Substitutions in a minibinder against a bacterial nucleotidyltransferase domain protein

The target is a nucleotidyltransferase domain protein from bacteria.

Target sequence: MVDEKIIEMVREYLNELISNGLKIKKAYIYGSYARGTATEESDIDLLLIAPEFDEKIDEYLPLIWLSTRKSNYKIEPVPIGEKKFNESESSPLIESVRIEGFEVAA

Starting binder sequence: NLKKRKKYYEFFIFMHRKYIKSFKKLLAALEKKKEKTEEDEELIESAEEALAKLKRLLPRDEAELEEVEEEIEEERRRRQ

Here is the predicted structure of the unmutated complex.
Amino acid sequence: MVDEKIIEMVREYLNELISNGLKIKKAYIYGSYARGTATEESDIDLLLIAPEFDEKIDEYLPLIWLSTRKSNYKIEPVPIGEKKFNESESSPLIESVRIEGFEVAA
Amino acid sequence: NLKKRKKYYEFFIFMHRKYIKSFKKLLAALEKKKEKTEEDEELIESAEEALAKLKRLLPRDEAELEEVEEEIEEERRRRQ
Repeated sequence: MVDEKIIEMVREYLNELISNGLKIKKAYIYGSYARGTATEESDIDLLLIAPEFDEKIDEYLPLIWLSTRKSNYKIEPVPIGEKKFNESESSPLIESVRIEGFEVAA
Repeated sequence: NLKKRKKYYEFFIFMHRKYIKSFKKLLAALEKKKEKTEEDEELIESAEEALAKLKRLLPRDEAELEEVEEEIEEERRRRQ
């Protein structure tokens, strides 16, 4: 179970992205925070799913990274397109998120 | 699962390089402005901080990929 402070931090980040026009469809905490092995030095690994990332990912890279400033850059975002996330053959990252990811609703 | 781990680190190296490229473009555009607002200066500072962190992360991912590649080669030798 992910700490409520971490969930709240991620939720605030997602709301900032949404307020800037991104249609975030899903977001998953993965990695050490999802496994319960995180320390205070661990980054929050976060998968972001939005349709804009299928065709326009380069336009959003500064926004998604700079929006981590309020978490003191603790959130490490990975953008994935909605079509790519839904493909029948998934990358190793997407497969691991489906197994151990913790979904955060904005 | 060494091949899956290799693809995992290759993906993160690719993404970190894309982020770095994006921030270098942003900083170059901001440096060309003749009159910078206080907001521009804050953005420059934030982008420089982001770029510094990204430049630290990339070599770590590259080292992890190198270790995985060495394990793949060792496993290949043991199969001979």

All structures and binding outcomes here are computational predictions, and none has been measured.

Mutant 1. Phe12Tyr, Met15Phe and Lys18Arg alter the binder's first helix, where the old residues touch target Val78, Pro79, and Asp58 with Leu61, respectively. This form is predicted to grip about as tightly as the starting design, which remains the incumbent, the best so far and the parent of the next mutant. Tyr12 gains hydrogen bonds to target Tyr30 and Asp45, and Phe15 reaches Val78, but Arg18 leaves Leu61. Gains and losses may cancel.

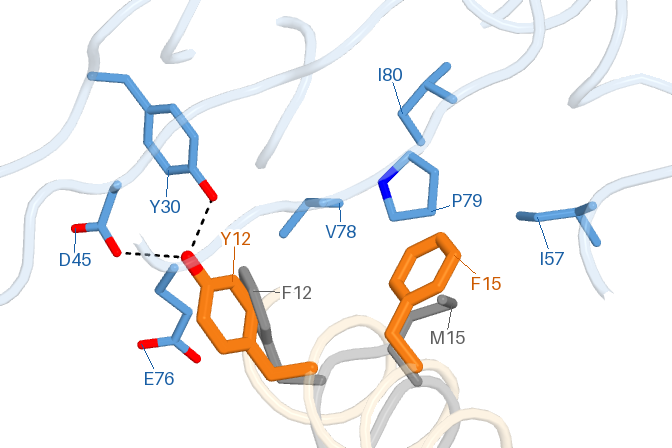
Phe12Tyr and Met15Phe near target Tyr30, Asp45, Val78 and Pro79, with old side chains gray, new ones orange and target residues blue. Each close-up shows one of several predicted models, with close polar atoms joined by dashes; the discussion ignores those that don't recur across predictions.

Mutant 2. Tyr19Phe removes the hydroxyl from a ring that lies against target Leu61 and Trp65 and hydrogen-bonds to the Pro77 backbone. The prediction is a better binder, and the substitution is kept. Phe19 adds target Ile64, while binder Phe11, Ala50 and Leu57 gain target Ile80, Trp65 and Glu76, respectively. This nonpolar patch probably suits a ring with no hydroxyl to strip of water.

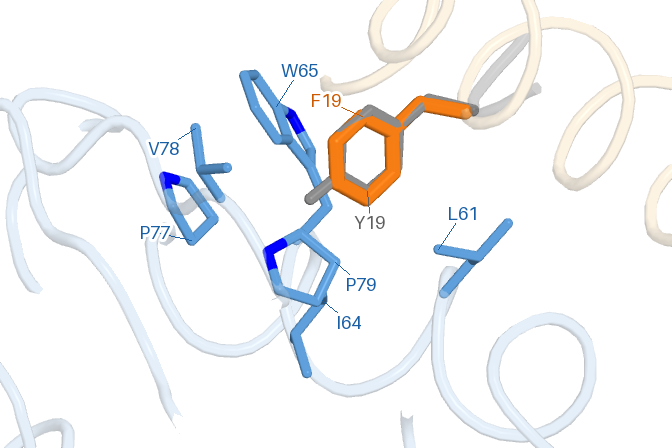
Tyr19Phe among target Leu61, Ile64, Trp65 and Pro77.

Mutant 3. Phe11Leu shrinks a side chain touching target Val78, Ile80 and Leu93, and Ser22Trp enlarges one against Leu61 and Pro62. This variant is expected to bind far worse. No reliable complex emerges, perhaps through lost packing, crowding by tryptophan, or both.

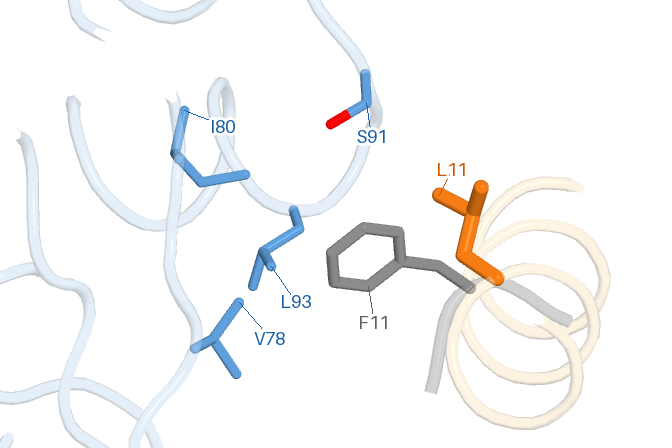
Phe11Leu overlaid on the earlier pose, near target Val78, Ile80 and Leu93.

Mutant 4. Ala50Thr, in the second helix, replaces a methyl group resting on target Trp65. This form is predicted to grip far less tightly. Its placement is uncertain, so contacts offer no explanation, though a branched side chain may fit poorly in the incumbent's present arrangement.

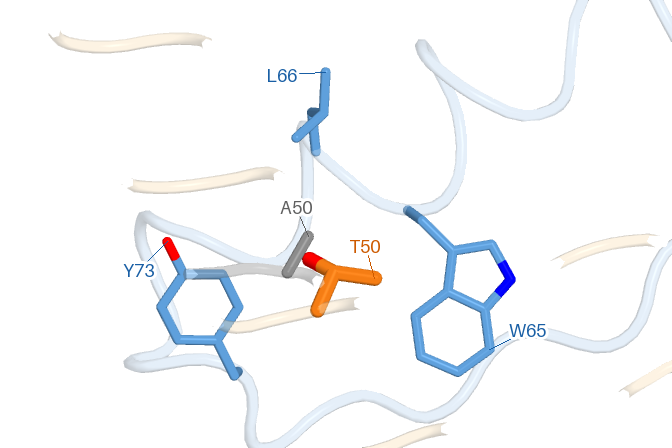
Ala50Thr beside target Trp65, Leu66 and Tyr73.

Mutant 5. Lys7Arg changes a neighbor of target Pro92, and Leu57Ile a neighbor of Trp65 and Glu76. The computed verdict is a roughly neutral change, and neither is kept. Arg7 still meets target Pro92, and Ile57 retains Trp65 but loses Glu76, suggesting some tolerance for similar side chains.

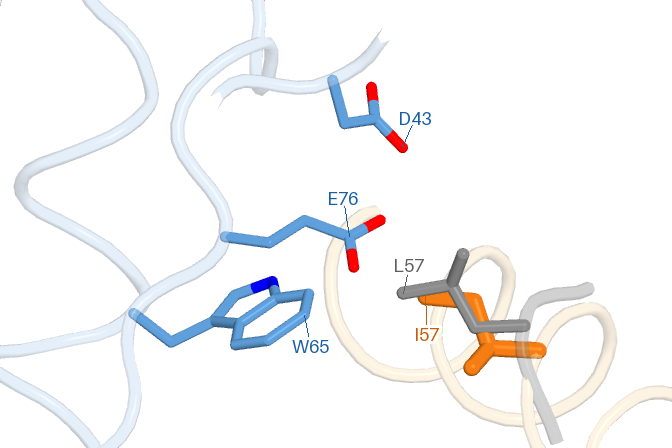
Leu57Ile near target Asp43, Trp65 and Glu76.

Mutant 6. Phe23Trp, Leu43Ala and Glu49Lys come together. Binder Phe23 covers target Pro62, Trp65 and Leu66, Leu43 grazes Leu66, and Glu49 hydrogen-bonds to Tyr73. As modelled, this variant binds far worse, with no dependable placement. The larger ring may crowd its site, or the lysine may repel target Arg69.

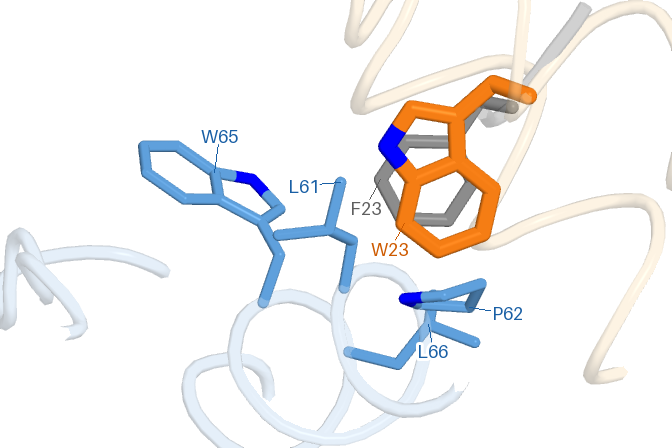
Phe23Trp overlaid on the earlier pose, against target Pro62, Trp65 and Leu66.

Mutant 7. Tyr8Arg, Leu43Gln and Ala50Met replace residues touching target Leu93, Leu66 (lightly) and Trp65, respectively. The predicted grip is much weaker. No convincing complex forms; polar groups facing the target leucines and extra bulk near Trp65 are both plausible causes.

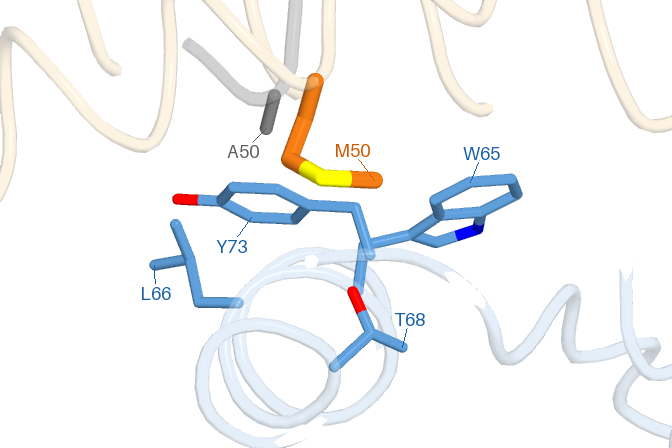
Ala50Met near target Trp65, Leu66 and Tyr73.

Mutant 8. Phe23Ser removes the ring lying across target Pro62, Trp65 and Leu66, and Leu54Glu puts a charge on another neighbor of Trp65. The prediction is a far worse binder, without a settled position. Both substitutions withdraw hydrophobic cover from the target tryptophan, which is the likely cost.

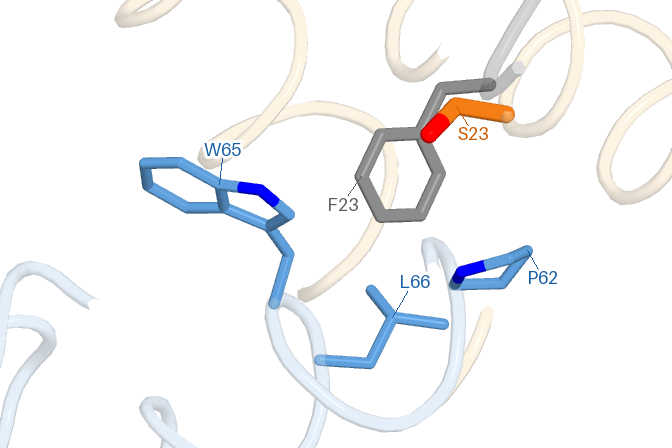
Phe23Ser opposite target Pro62, Trp65 and Leu66.

Mutant 9. Tyr8Gln, Phe11Tyr and Leu54Phe are combined. Binder Tyr8 and Phe11 share target Leu93, Phe11 also meets Val78 and Ile80, and Leu54 meets Trp65. This variant is computed to bind far worse. It cannot be placed reliably, so a buried hydroxyl at binder position 11 or crowding at 54 remains conjecture.

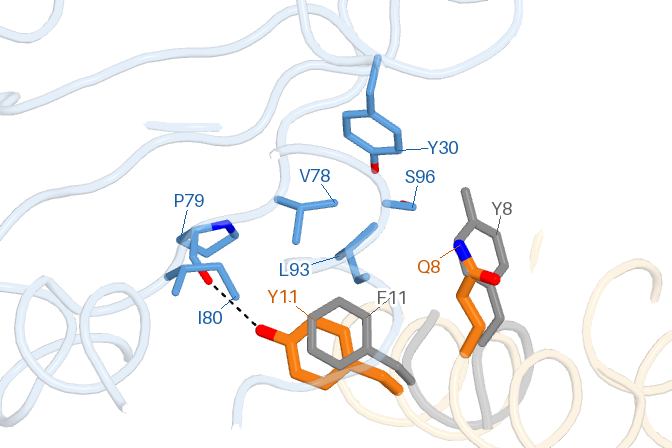
Phe11Tyr and Tyr8Gln near target Val78, Ile80 and Leu93.

Mutant 10. Phe11Met replaces the ring against target Val78, Ile80 and Leu93, while Leu57Ile alters the contact with Trp65 and Glu76. This form is expected to grip far less tightly, and its position is unresolved. Since mutant 5 tolerates Leu57Ile, suspicion falls on exchanging a rigid ring for flexible methionine.

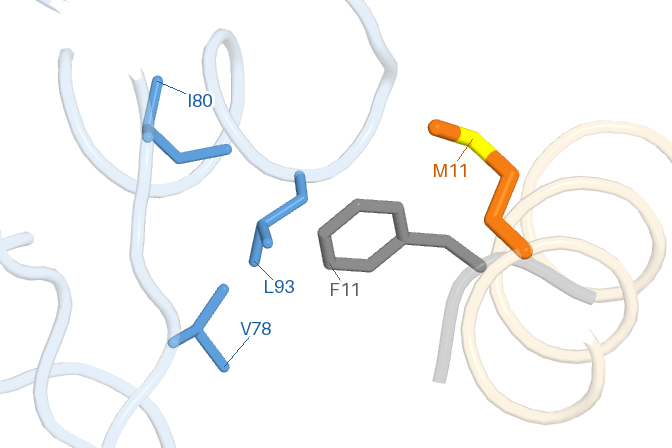
Phe11Met overlaid on the earlier pose, beside target Val78, Ile80 and Leu93.

Mutant 11. Met15Val, Phe19Trp and Lys53Ile span both helices. Binder Met15 touches target Pro79, Phe19 sits among Leu61, Ile64 and Trp65, and Lys53 pairs with Asp43 and Glu76 while contacting Trp65 and Tyr73. The calculation indicates a far worse binder and yields no trustworthy complex. An oversized ring or forfeited salt bridges could be responsible.

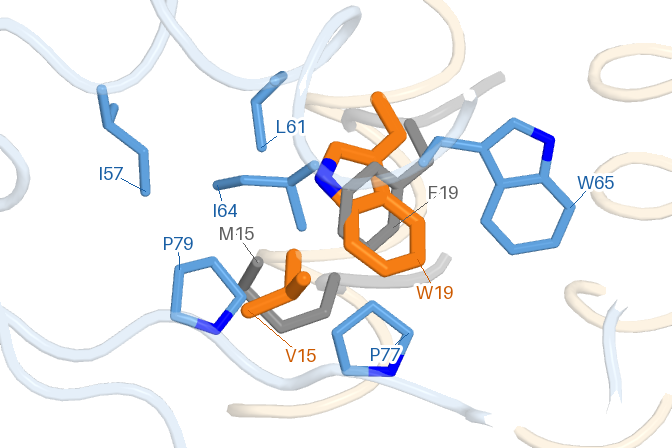
Phe19Trp and Met15Val near target Leu61, Ile64, Trp65 and Pro79.

Mutant 12. Lys4Leu, Glu49Lys and Ala50Asp affect, respectively, a salt bridge to target Glu95, a hydrogen bond to Tyr73 and packing against Trp65. Predicted binding is far worse. With no credible arrangement to inspect, the lost bridge, the reversed charge and a carboxylate against tryptophan all remain suspects.

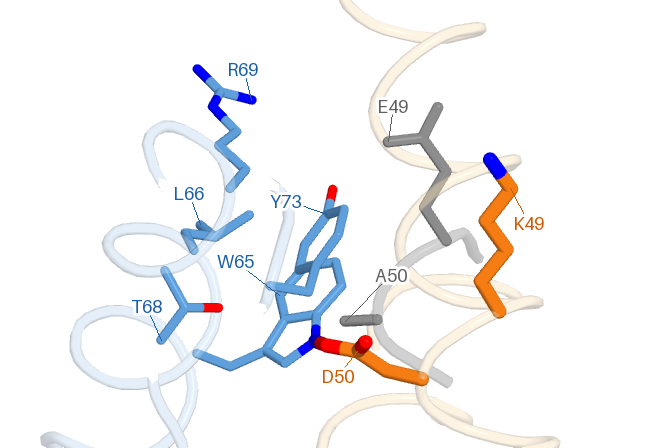
Ala50Asp and Glu49Lys near target Trp65, Arg69 and Tyr73.

Mutant 13. Lys7Glu, Lys24Glu and Ser46Asp add negative charge. Binder Lys7 touches target Pro92, Lys24 has no steady partner, and Ser46 hydrogen-bonds to target Arg69. This form is predicted to grip more tightly and becomes the incumbent. Glu7 retains target Pro92, Glu24 stays free, and Asp46 forms a salt bridge with Arg69, a plausible but unisolated source of the gain. Binder Arg60 replaces Lys53 as the partner of target Asp43, while packing of Phe11 on Ile80 and Ala50 on Trp65 lapses.

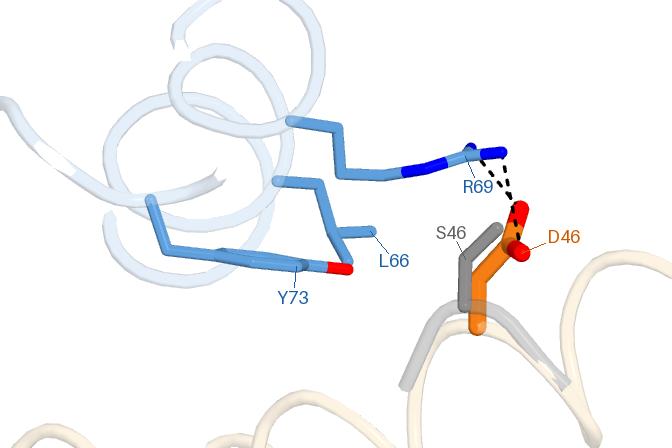
Ser46Asp beside target Leu66, Arg69 and Tyr73.

Mutant 14. Phe12Ile replaces a ring against target Tyr30 and Val78, and Ser22Tyr a small residue against Leu61 and Pro62. The forecast is a far worse binder. Ile12 keeps only target Val78, Tyr22 keeps only Pro62, and binder His16 loses its hydrogen bond to target Glu76. The first helix probably seats less well.

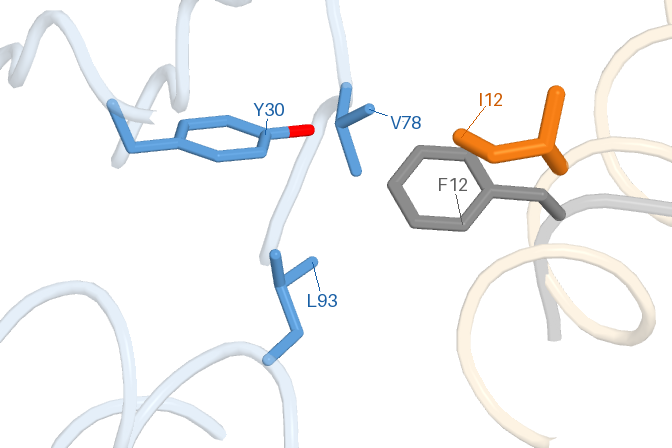
Phe12Ile near target Tyr30, Val78 and Leu93.

Mutant 15. Ala50Leu enlarges a residue that now only brushes target Trp65 and Leu66. This variant is modelled to bind far worse. It finds no reliable placement, suggesting that the gap is too small for leucine.

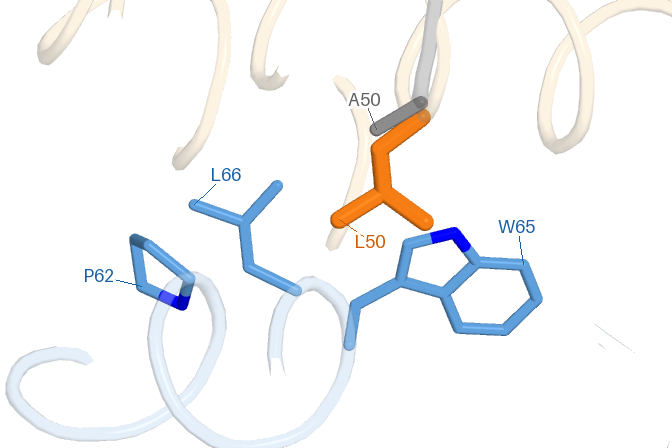
Ala50Leu overlaid on the earlier pose, near target Pro62, Trp65 and Leu66.

Mutant 16. Tyr8Thr removes a ring from target Pro92 and Leu93, and Lys18Arg changes the partner of Asp58 and Leu61. The computed grip is tighter, and both substitutions carry forward. Thr8 merely skims its old partners, Arg18 preserves the salt bridge and packing, binder Phe11 regains target Ile80, and His16 releases Glu76. A smaller residue at position 8 may let Phe11 settle, but neither substitution is tested alone.

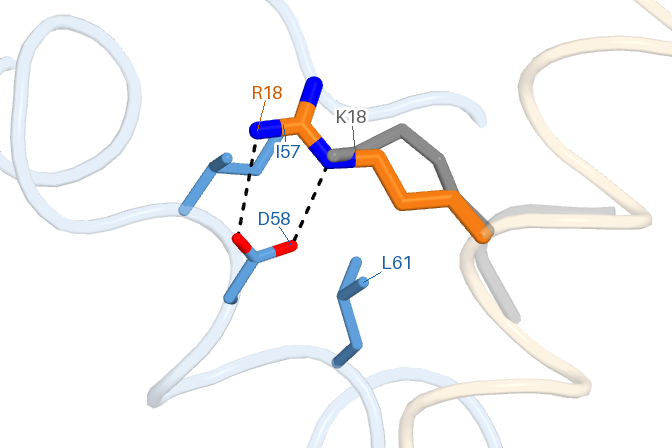
Lys18Arg beside target Ile57, Asp58 and Leu61.

Mutant 17. His16Asp changes a residue now lacking a steady partner, and Ala50Thr one in faint contact with target Trp65 and Leu66. The prediction is a better binder, which becomes the incumbent. Asp16 has no steady contact, Thr50 nestles against target Trp65 and Tyr73 and hydrogen-bonds to the latter, and Thr8 closes on Leu93. Ala50Thr alone is strongly disfavored in mutant 4, so its effect apparently depends on Asp16 or on the substitutions adopted in between.

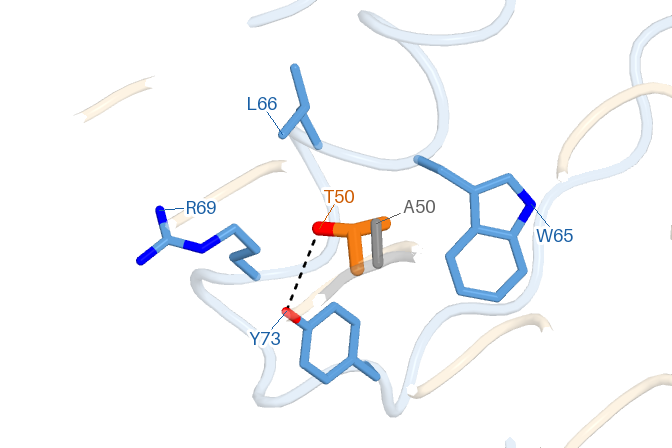
Ala50Thr among target Trp65, Leu66, Arg69 and Tyr73.

Mutant 18. Phe12Met replaces the ring touching target Tyr30, Val78 and Leu93, and Leu54Arg a nonpolar contact with Trp65. This variant is expected to bind far worse. Its position is undefined; loss of the ring and a charge beside the tryptophan may both contribute.

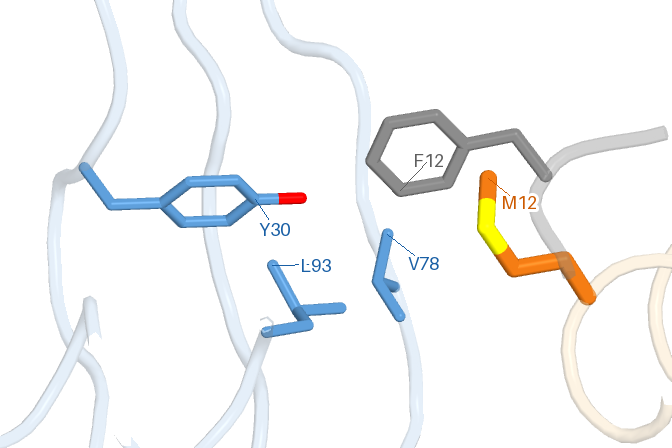
Phe12Met near target Tyr30, Val78 and Leu93.

Mutant 19. Ala47Leu extends a residue that scarcely reaches target Leu66. This form is predicted to grip far less tightly. Leu47 does pack against target Leu66, and binder Lys53 gains a salt bridge to Glu76, but Ser22 loses Pro62. The bulk may shift the binder, although these contacts do not explain so large a decline.

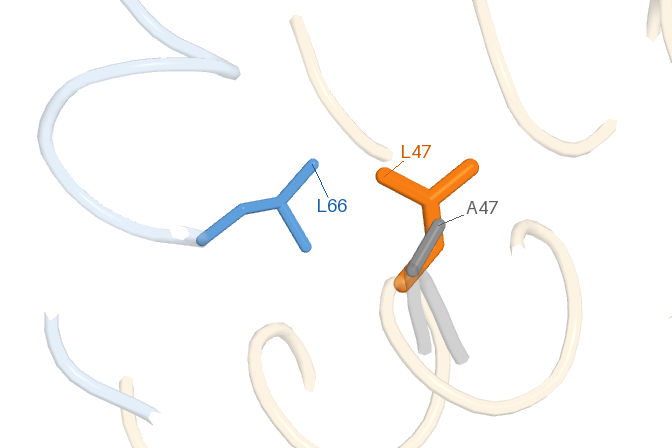
Ala47Leu beside target Leu66.

The best design is mutant 17, which carries Lys7Glu, Tyr8Thr, His16Asp, Lys18Arg, Tyr19Phe, Lys24Glu, Ser46Asp and Ala50Thr. It is predicted to bind far better than the starting design, with a confidently modelled interface.

Final binder sequence: NLKKRKETYEFFIFMDRRFIKSFEKLLAALEKKKEKTEEDEELIEDAEETLAKLKRLLPRDEAELEEVEEEIEEERRRRQ

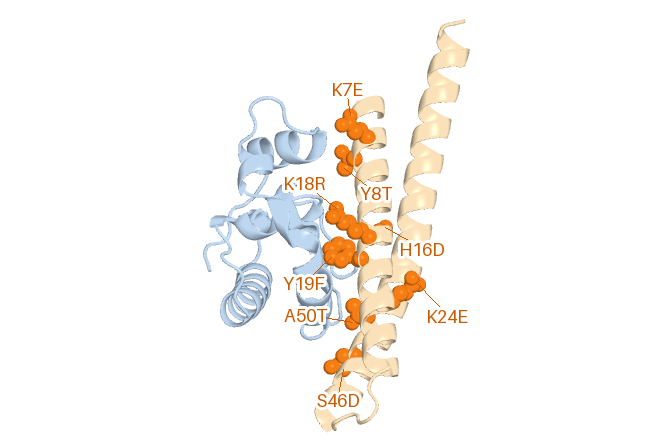
The final complex, with the target pale blue, the binder pale orange and side chains that differ from the start as orange spheres.

The predictions favor a hydrophobic core of closely fitted side chains. Binder Phe11 and Phe12 cover the target patch around Val78 and Leu93, and Met15 meets Pro79. Binder Phe19, Phe23, Leu54 and Leu57 surround target Trp65, with phenylalanine preferred to tyrosine at 19. Around this core, the favored design has complementary charges: binder Lys4 with target Glu95, Arg18 with Asp58, Asp46 and Glu49 with Arg69, and Arg60 with Asp43 and Glu76.

The predictions also favor small residues at binder positions 22, 47 and 50, with threonine at 50 suitable only in some sequence contexts. They argue directly against leucine at 47 or 50. On the weaker evidence of combined substitutions, they advise against replacing Phe11 or Phe23, removing the ring at 12, placing a large ring at 22, reversing the charge at 49, or introducing charge at 50 or 54.